Mutations in a minibinder against DNA repair protein RadC

The target is DNA repair protein RadC, or possibly one domain of it.

Target sequence: MAKKSCFDGEVYKGYKISLKLVREGLEEYEPYTIESPMDVYRFMRDLEDSDRERYFTIFLDVKNNVIGCEEAFVGALGRAVVHPREVFKSALTCSAASIIAVHNHPSGDPRPSPEDKIMTQKLYVCGDLLGIKVMDSIIIGHRSFYSFREGRVRKVEDSEGEEEQTGSGKNQLGLWEEG

Starting binder: MRPLSPRGRRLMRRAEEILREKGVDDPEIMDRLYRYLAANPDISEDRVLFLANMLVGADDDEIEALLQ

Structure prediction before any mutation:
Amino acid sequence: MAKKSCFDGEVYKGYKISLKLVREGLEEYEPYTIESPMDVYRFMRDLEDSDRERYFTIFLDVKNNVIGCEEAFVGALGRAVVHPREVFKSALTCSAASIIAVHNHPSGDPRPSPEDKIMTQKLYVCGDLLGIKVMDSIIIGHRSFYSFREGRVRKVEDSEGEEEQTGSGKNQLGLWEEG
Amino acid sequence: MRPLSPRGRRLMRRAEEILREKGVDDPEIMDRLYRYLAANPDISEDRVLFLANMLVGADDDEIEALLQ
Repeated sequence: MAKKSCFDGEVYKGYKISLKLVREGLEEYEPYTIESPMDVYRFMRDLEDSDRERYFTIFLDVKNNVIGCEEAFVGALGRAVVHPREVFKSALTCSAASIIAVHNHPSGDPRPSPEDKIMTQKLYVCGDLLGIKVMDSIIIGHRSFYSFREGRVRKVEDSEGEEEQTGSGKNQLGLWEEG
Repeated sequence: MRPLSPRGRRLMRRAEEILREKGVDDPEIMDRLYRYLAANPDISEDRVLFLANMLVGADDDEIEALLQ
């Protein structure tokens, strides 16, 4: 019987890795196009009523149509802690051209905290490096929002903030709670 | 300190206008921002605008974190 050498019997294997977009539970949706910070507020207006801080990322295509929305991980101390790796992993997976960050302040005051500023800069720096533009970061308060791009608070009139029928049809993107 | 390129100087002027409009006239902040732009010559205009907006009302710890 021939003697088996360790090199003859050893096989080193690596995995071939591929990524696939899996669309689960999709229903037909009309496009929603983001053209202004007010459009973000309208898209996310239910966040105004949240009793806790929630952080979302809106994923956009090259035409600024919403292609997805994902809630970020919330840290153990009740503060929203957004990890750029998690945000951009999802953005890369869905081939987003750009993103918008959104969160709320349950206090009703949309002005950014020091931590909001630092987190927003981290996302923006990462977006520049990855070629996935951060178009804006929006903080939702009580009938108001702050836009980092504009650097100011906007007050929302009752009629301005209401969802209106557009030529694009129904929007069912409340599904960020469903996936 | 390394002088800014013509693009860098334009971006610095845009940032200074934002800061001054919002009541920020602190020469220390302007010097720190100048140094940051000089160290980051490829910075996008949007990053500079966001950064200027974030520096409004920032305390010393925030400024240090935002500008390095």

All structures and binding effects described here are computed, not measured.

The first variant combines Y36->F and D46->N in the binder. Y36 only grazes target Q121, while D46 forms salt bridges with target K133 and R149 (throughout, residues numbered above 100 are the target's, and the rest the binder's). With these mutations, predicted binding goes up sharply, and the variant becomes the running best. The binder shifts, F36 makes no lasting contact, and N46 lies against M135 and hydrogen-bonds to R149. A neutral amide may suit this partly nonpolar spot, though neither mutation is tested alone.

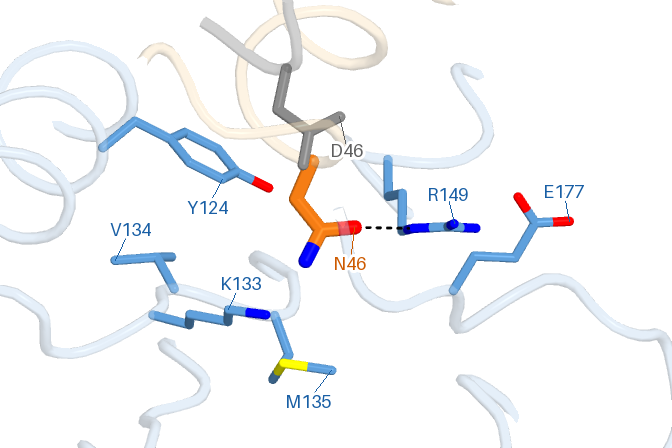
D46->N near target K133, M135 and R149, with the old side chain gray, the new one orange and target residues blue. Dashes in these pictures mark polar contacts in a single prediction; the text goes by what most predictions agree on, which may be fewer bonds.

K22->Y replaces a helix 1 lysine that hydrogen-bonds to the backbone of G151. Following this mutation, the modelled complex shows severely impaired binding, and the lysine stays. No reliable pose emerges. A rigid ring may be unable to reach the backbone as a long, flexible cation does.

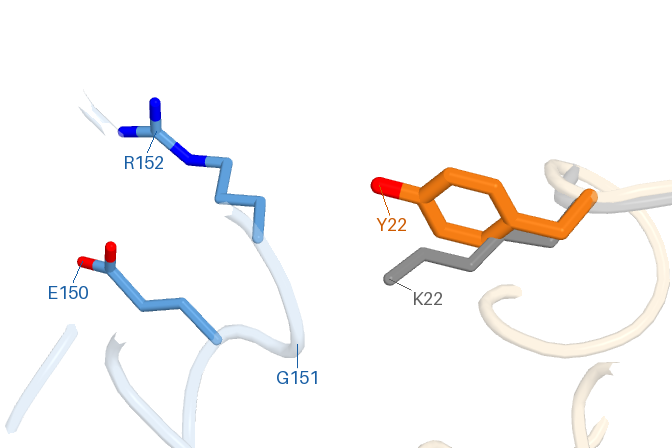
K22->Y laid onto the earlier pose, near target E150 and G151.

S44->N, N46->K, R47->D and F50->K come together. S44 hydrogen-bonds to D128, N46 contacts M135 and R149, R47 rests on Y124 and V125 and pairs with D128, and F50 covers T120, Q121, Y124 and F148. Against the running best, this variant loses heavily on predicted affinity and is dropped. Its placement is uncertain, but plausible costs include an acid facing D128, a lysine near R149 and a charge on an aromatic patch.

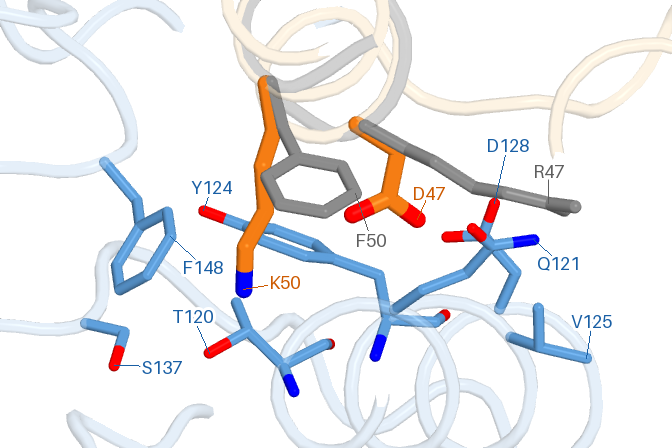
F50->K and R47->D laid onto the earlier pose, near target Y124, D128 and F148.

The next mutations are E45->Y, L49->W, M54->W and L66->H. E45 brushes the target's C-terminus, L49 leans on R149, M54 lies against K117 and F148, and the L66 backbone hydrogen-bonds to Q121. Their predicted effect is a large impairment, so none is kept. The model cannot place this binder with confidence. Two tryptophans may crowd the face of helix 3, but the cause is unresolved.

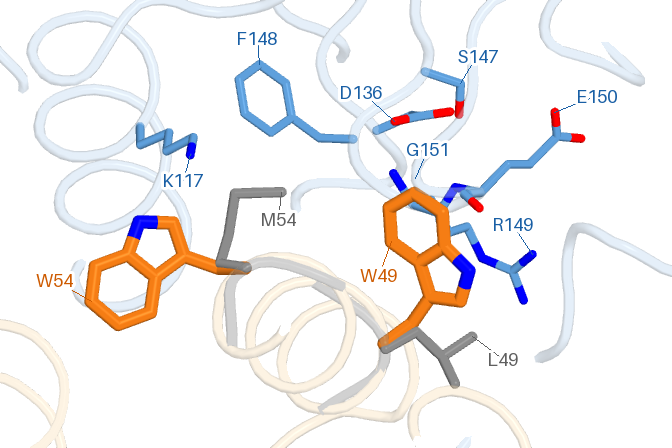
M54->W and L49->W laid onto the earlier pose, near target K117, F148 and R149.

L49->I alters only the helix 3 residue leaning on R149. It seems from the prediction that this variant binds more strongly than the running best, which it replaces. I49 keeps that contact, and R47 now also packs against D128. Branching nearer the backbone may seat the helix better, although the contacts explain little.

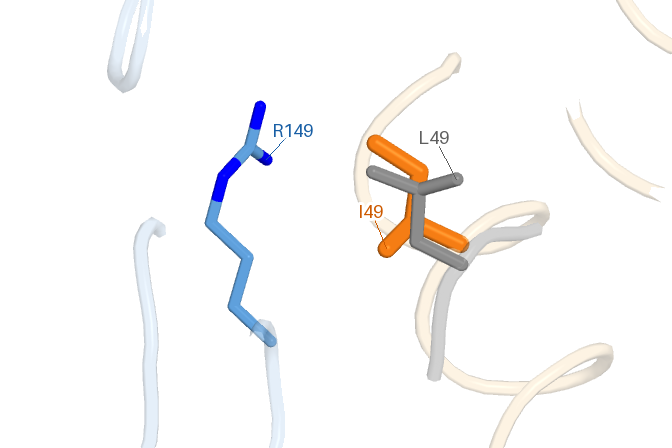
L49->I beside target R149.

S44->D and E62->D affect a loop serine that hydrogen-bonds to D128 through both backbone and side chain, and a helix 4 glutamate that now just skims K117. If both are made, computed binding goes down, and they are discarded. D44 keeps the backbone bond and touches K133, but puts a negative charge beside D128, a likely source of repulsion. D62 makes no stable contact.

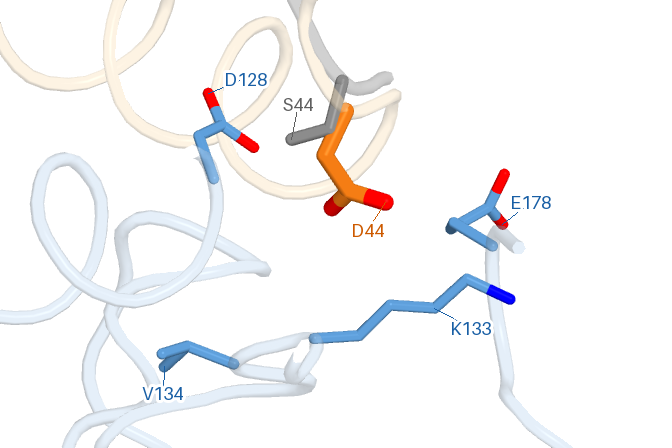
S44->D near target D128 and K133.

R10->E changes a helix 1 residue with no regular target contact, and S44->P changes the serine bonded to D128. Following the pair, the complex shows much weaker predicted binding, and the running best stands. E10 stays clear of the target, P44 merely rests against D128, and N46 loses its bond to R149. Proline has neither a hydroxyl nor a backbone NH to donate, which probably contributes.

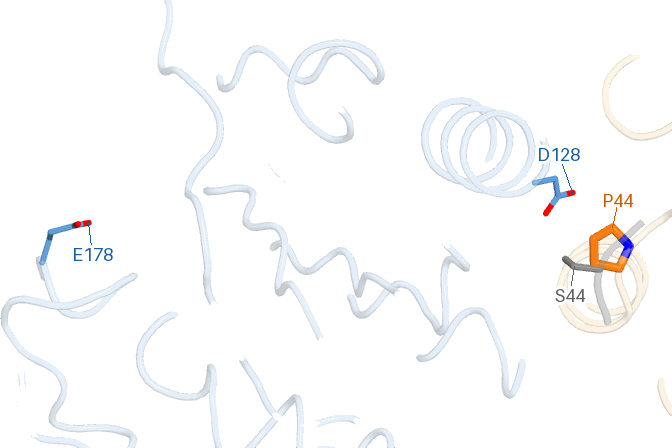
S44->P near target D128.

R47->S and F50->M alter the middle of helix 3. R47 lies along Y124, V125 and D128, forming a salt bridge with the last, and F50 contacts T120, Q121, Y124 and F148. This variant wins on predicted affinity and becomes the running best. In a shifted pose, S47 touches Y124 and hydrogen-bonds to D128, while M50 reaches Y124, V134, D136, F148 and R149. N46 gains a bond to the M135 backbone. Together, the slimmer side chains may let the helix settle closer.

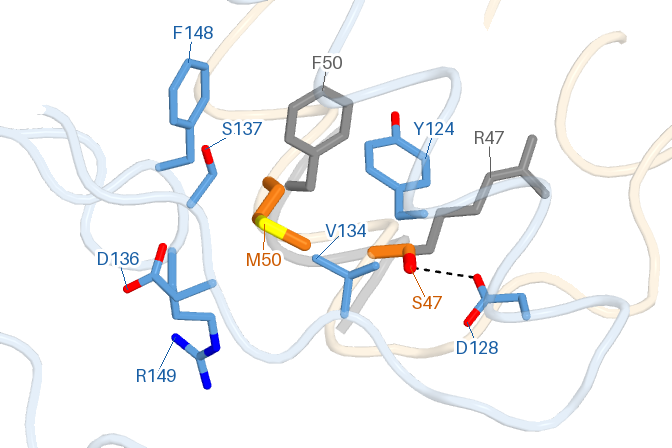
F50->M and R47->S near target Y124, D128, V134 and F148.

S47->V replaces the serine that touches Y124 and bonds to D128. The computed effect is a probable impairment, so serine is retained. Valine still meets Y124 but cannot hydrogen-bond to D128. N46 also loses the M135 backbone, and M50 leaves V134 and D136. This single mutation suggests that a polar partner for D128 helps position the neighboring residues.

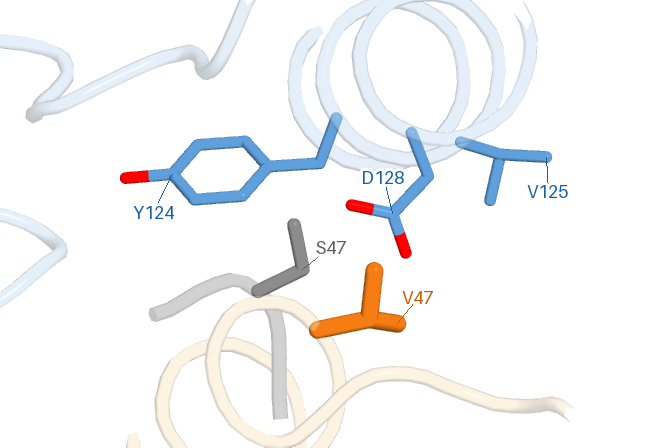
S47->V near target Y124, V125 and D128.

K22->R, N40->H, D42->A and A58->S lie around the edge of the interface. K22 bonds to the G151 backbone. Of the three loop residues, N40 grazes V125, D42 grazes D128 and L129, and A58 has no persistent contact. The variant is predicted to bind more strongly than the running best, and all four mutations carry forward. R22 preserves the G151 bond, H40 packs against V125, and S58 hydrogen-bonds to K117. A42 remains marginal but removes an acid near D128. Any of these could contribute.

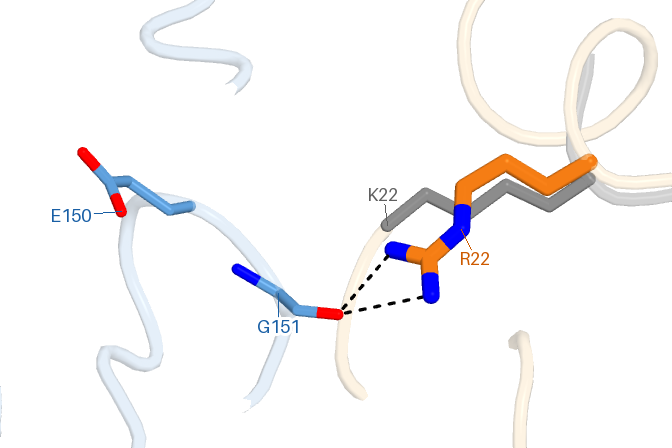
K22->R near target E150 and G151.

N53->W replaces a helix 3 asparagine that hydrogen-bonds to the backbone of F148 and R149 and touches G151. With this mutation, expected binding goes down, and it is rejected. W53 lies against E150 and G151 without those bonds, and R22 loses its own bond to G151. Added surface apparently does not compensate for an amide matched to exposed backbone.

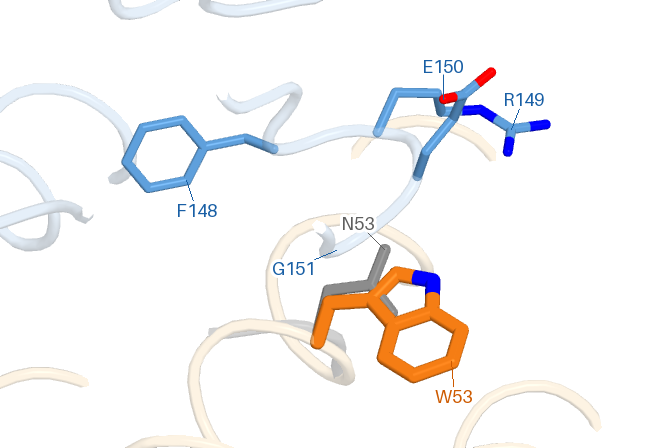
N53->W near target F148, R149, E150 and G151.

N46->D and M50->Y come next. N46 contacts K133 and M135 and hydrogen-bonds to R149 and the backbone of V134 and M135, while M50 spans Y124, V134, D136, F148 and R149. The modelled complex then shows greatly impaired binding, and neither mutation is kept. D46 forms salt bridges with K133 and R149 but no backbone bonds, and Y50 touches only Y124. The ion pairs seem insufficient to offset the lost bonds and packing.

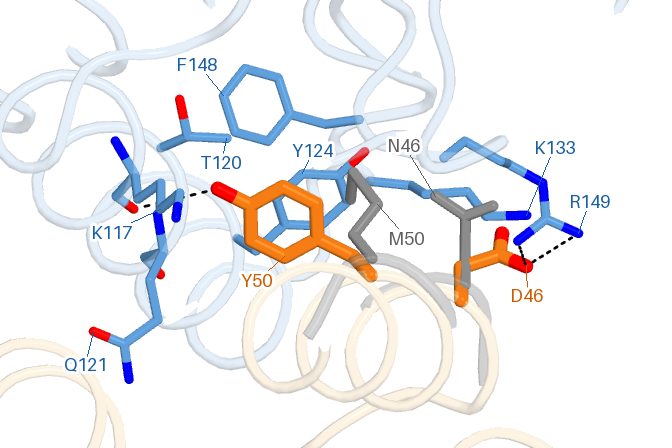
M50->Y and N46->D near target Y124, K133, F148 and R149.

S44->R and G57->E change the serine bonded to D128 and a helix 3 glycine at the fringe of K117. This variant roughly ties on predicted affinity, leaving the running best in place. R44 keeps the backbone bond and forms a salt bridge with D128, but sits close to the positive K133. E57 bonds to K117 through its backbone. Attraction and repulsion may cancel.

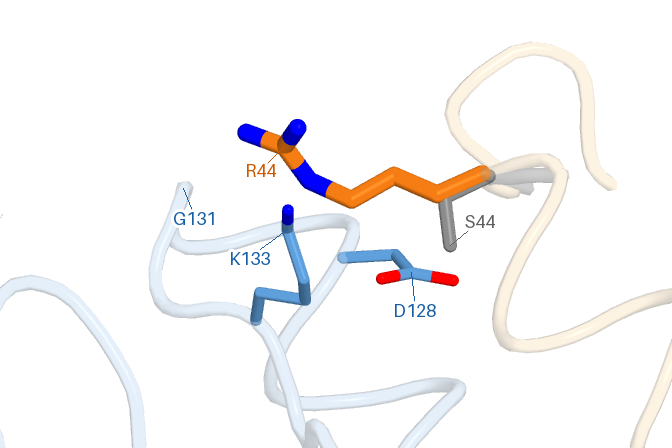
S44->R near target D128 and K133.

A42->H and L66->W enlarge two residues. A42 lightly touches D128 and L129, while L66, in helix 4, packs against K117, I118 and Q121. The prediction is a large impairment, and both are discarded. H42 reaches L129 and W66 keeps the leucine's partners, but A65 loses I118. The indole may displace helix 4, though these modest changes do not account for so large a drop.

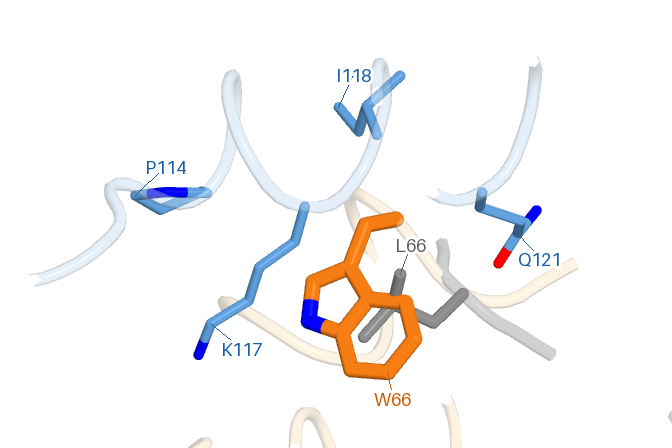
L66->W near target K117, I118 and Q121.

R32->E alters a helix 2 residue without steady target contact, and M50->F alters the methionine spanning Y124, V134, D136, F148 and R149. In the model, this variant binds far less strongly than the running best and is set aside. F50 keeps all those partners and adds M135, E32 makes no lasting contact, and H40 loses V125. The contacts leave the result largely unexplained. A rigid ring may strain this pose, or the charge reversal may disturb the binder itself.

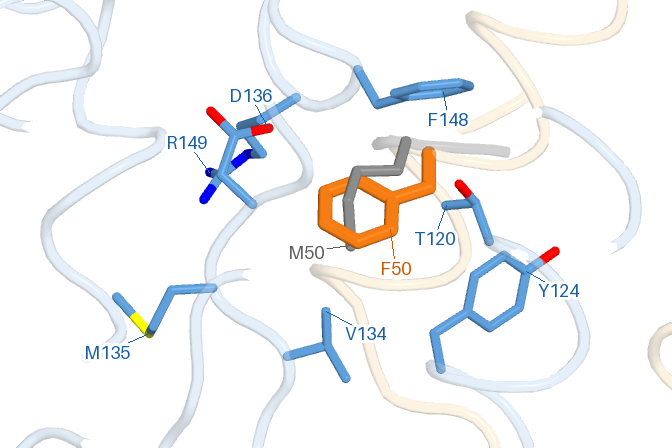
M50->F near target Y124, V134, M135 and F148.

R14->I, I49->E, N53->H and L66->S are made together. R14 sits near the like-charged R149, I49 leans on R149, N53 bonds to the F148 and R149 backbone, and L66 packs against K117, I118 and Q121. With all four, predicted binding falls steeply, and the running best is unchanged. I14 removes the charge conflict and E49 gains a salt bridge with R149. However, H53 lacks the backbone bonds and S66 keeps only its backbone bond to Q121, losses that probably outweigh the better charge pairing.

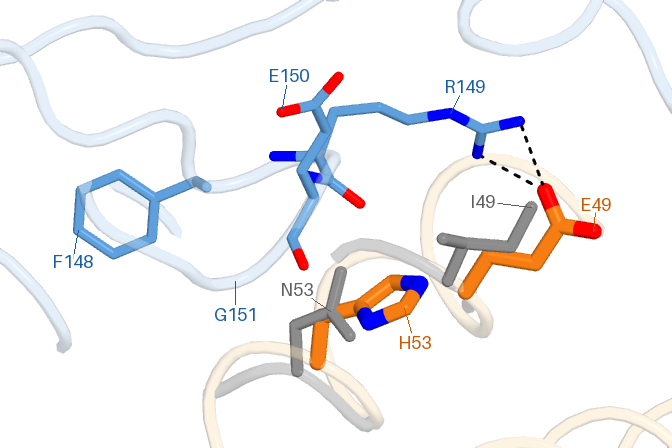
N53->H and I49->E near target F148, R149 and G151.

I49->K and N53->D place charges where I49 rests on R149 and N53 bonds to the adjacent backbone. Following these mutations, the complex shows impaired binding in the prediction, and they are dropped. Neither new residue holds a contact, and the backbone bonds made by R22 and N46 also disappear. Lysine is probably repelled by R149, while aspartate cannot donate a hydrogen bond to a backbone carbonyl.

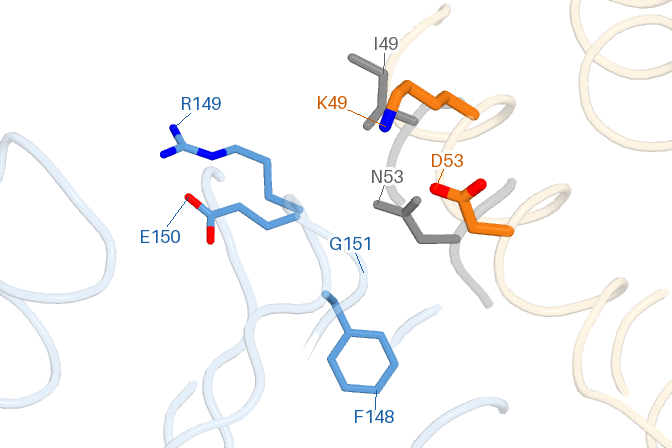
N53->D and I49->K near target F148, R149 and G151.

N46->Y and M54->F introduce rings into helix 3. N46 bonds to V134, M135 and R149, and M54 lies against K117, Q121, Y124 and F148. This variant loses by a wide margin on predicted affinity and is not kept. The pose shifts, Y46 rests on Y124 and R149 without the hydrogen bonds, and F54 retains only K117 and F148. Contacts from R22, S47 and I49 are lost too, suggesting that the rings push the helix out of position.

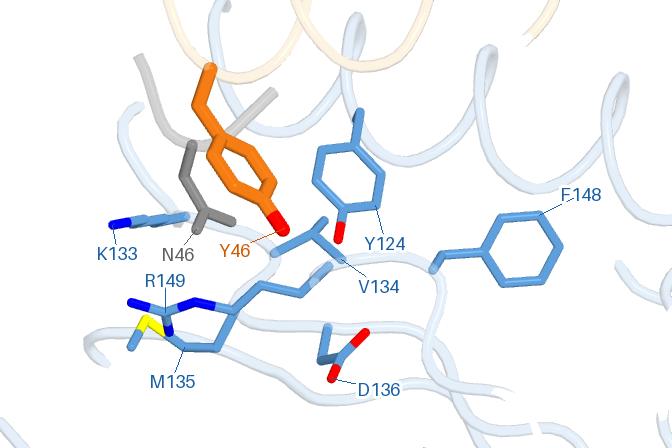
N46->Y near target Y124, V134, M135 and R149.

The best design overall carries K22->R, Y36->F, N40->H, D42->A, D46->N, R47->S, L49->I, F50->M and A58->S. It is predicted to bind far better than the starting binder, with a confidently modelled interface.

Final binder: MRPLSPRGRRLMRRAEEILRERGVDDPEIMDRLYRFLAAHPAISENSVIMLANMLVGSDDDEIEALLQ

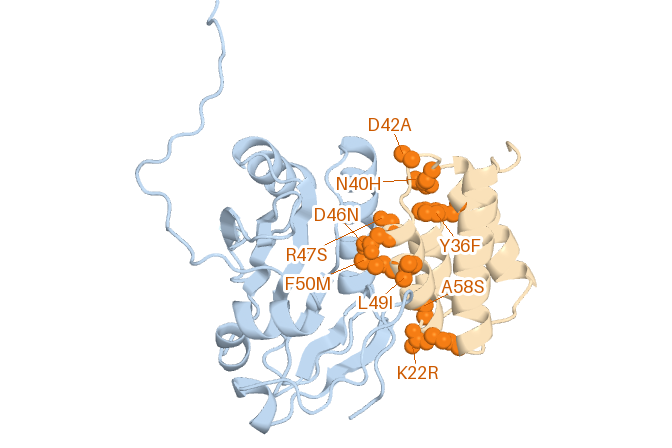
The whole final complex, with the target pale blue, the binder pale orange and side chains that differ from the start as orange spheres.

The predictions favor a binder whose helix 3 combines compact polar residues with flexible nonpolar ones. Asparagines at binder positions 46 and 53 engage the target backbone at V134 and M135, and at F148 and R149. Serines at 44 and 47 hydrogen-bond to target D128. Methionines at 50 and 54 cover the patch around Y124 and F148, and isoleucine at 49 rests on R149. At the edges, the favored design has a long cation at 22 for the G151 backbone, H40 against V125, S58 and E62 toward K117, and A65 and L66 against I118.

The predictions disfavor acids facing D128, proline at 44, valine at 47, and bulky rings at 22, 46, 50, 53, 54 and 66. They also give no support for trading backbone hydrogen bonds for salt bridges. Evidence from single mutations exists only at 22, 47, 49 and 53, so the other preferences are inferred from combinations and contacts.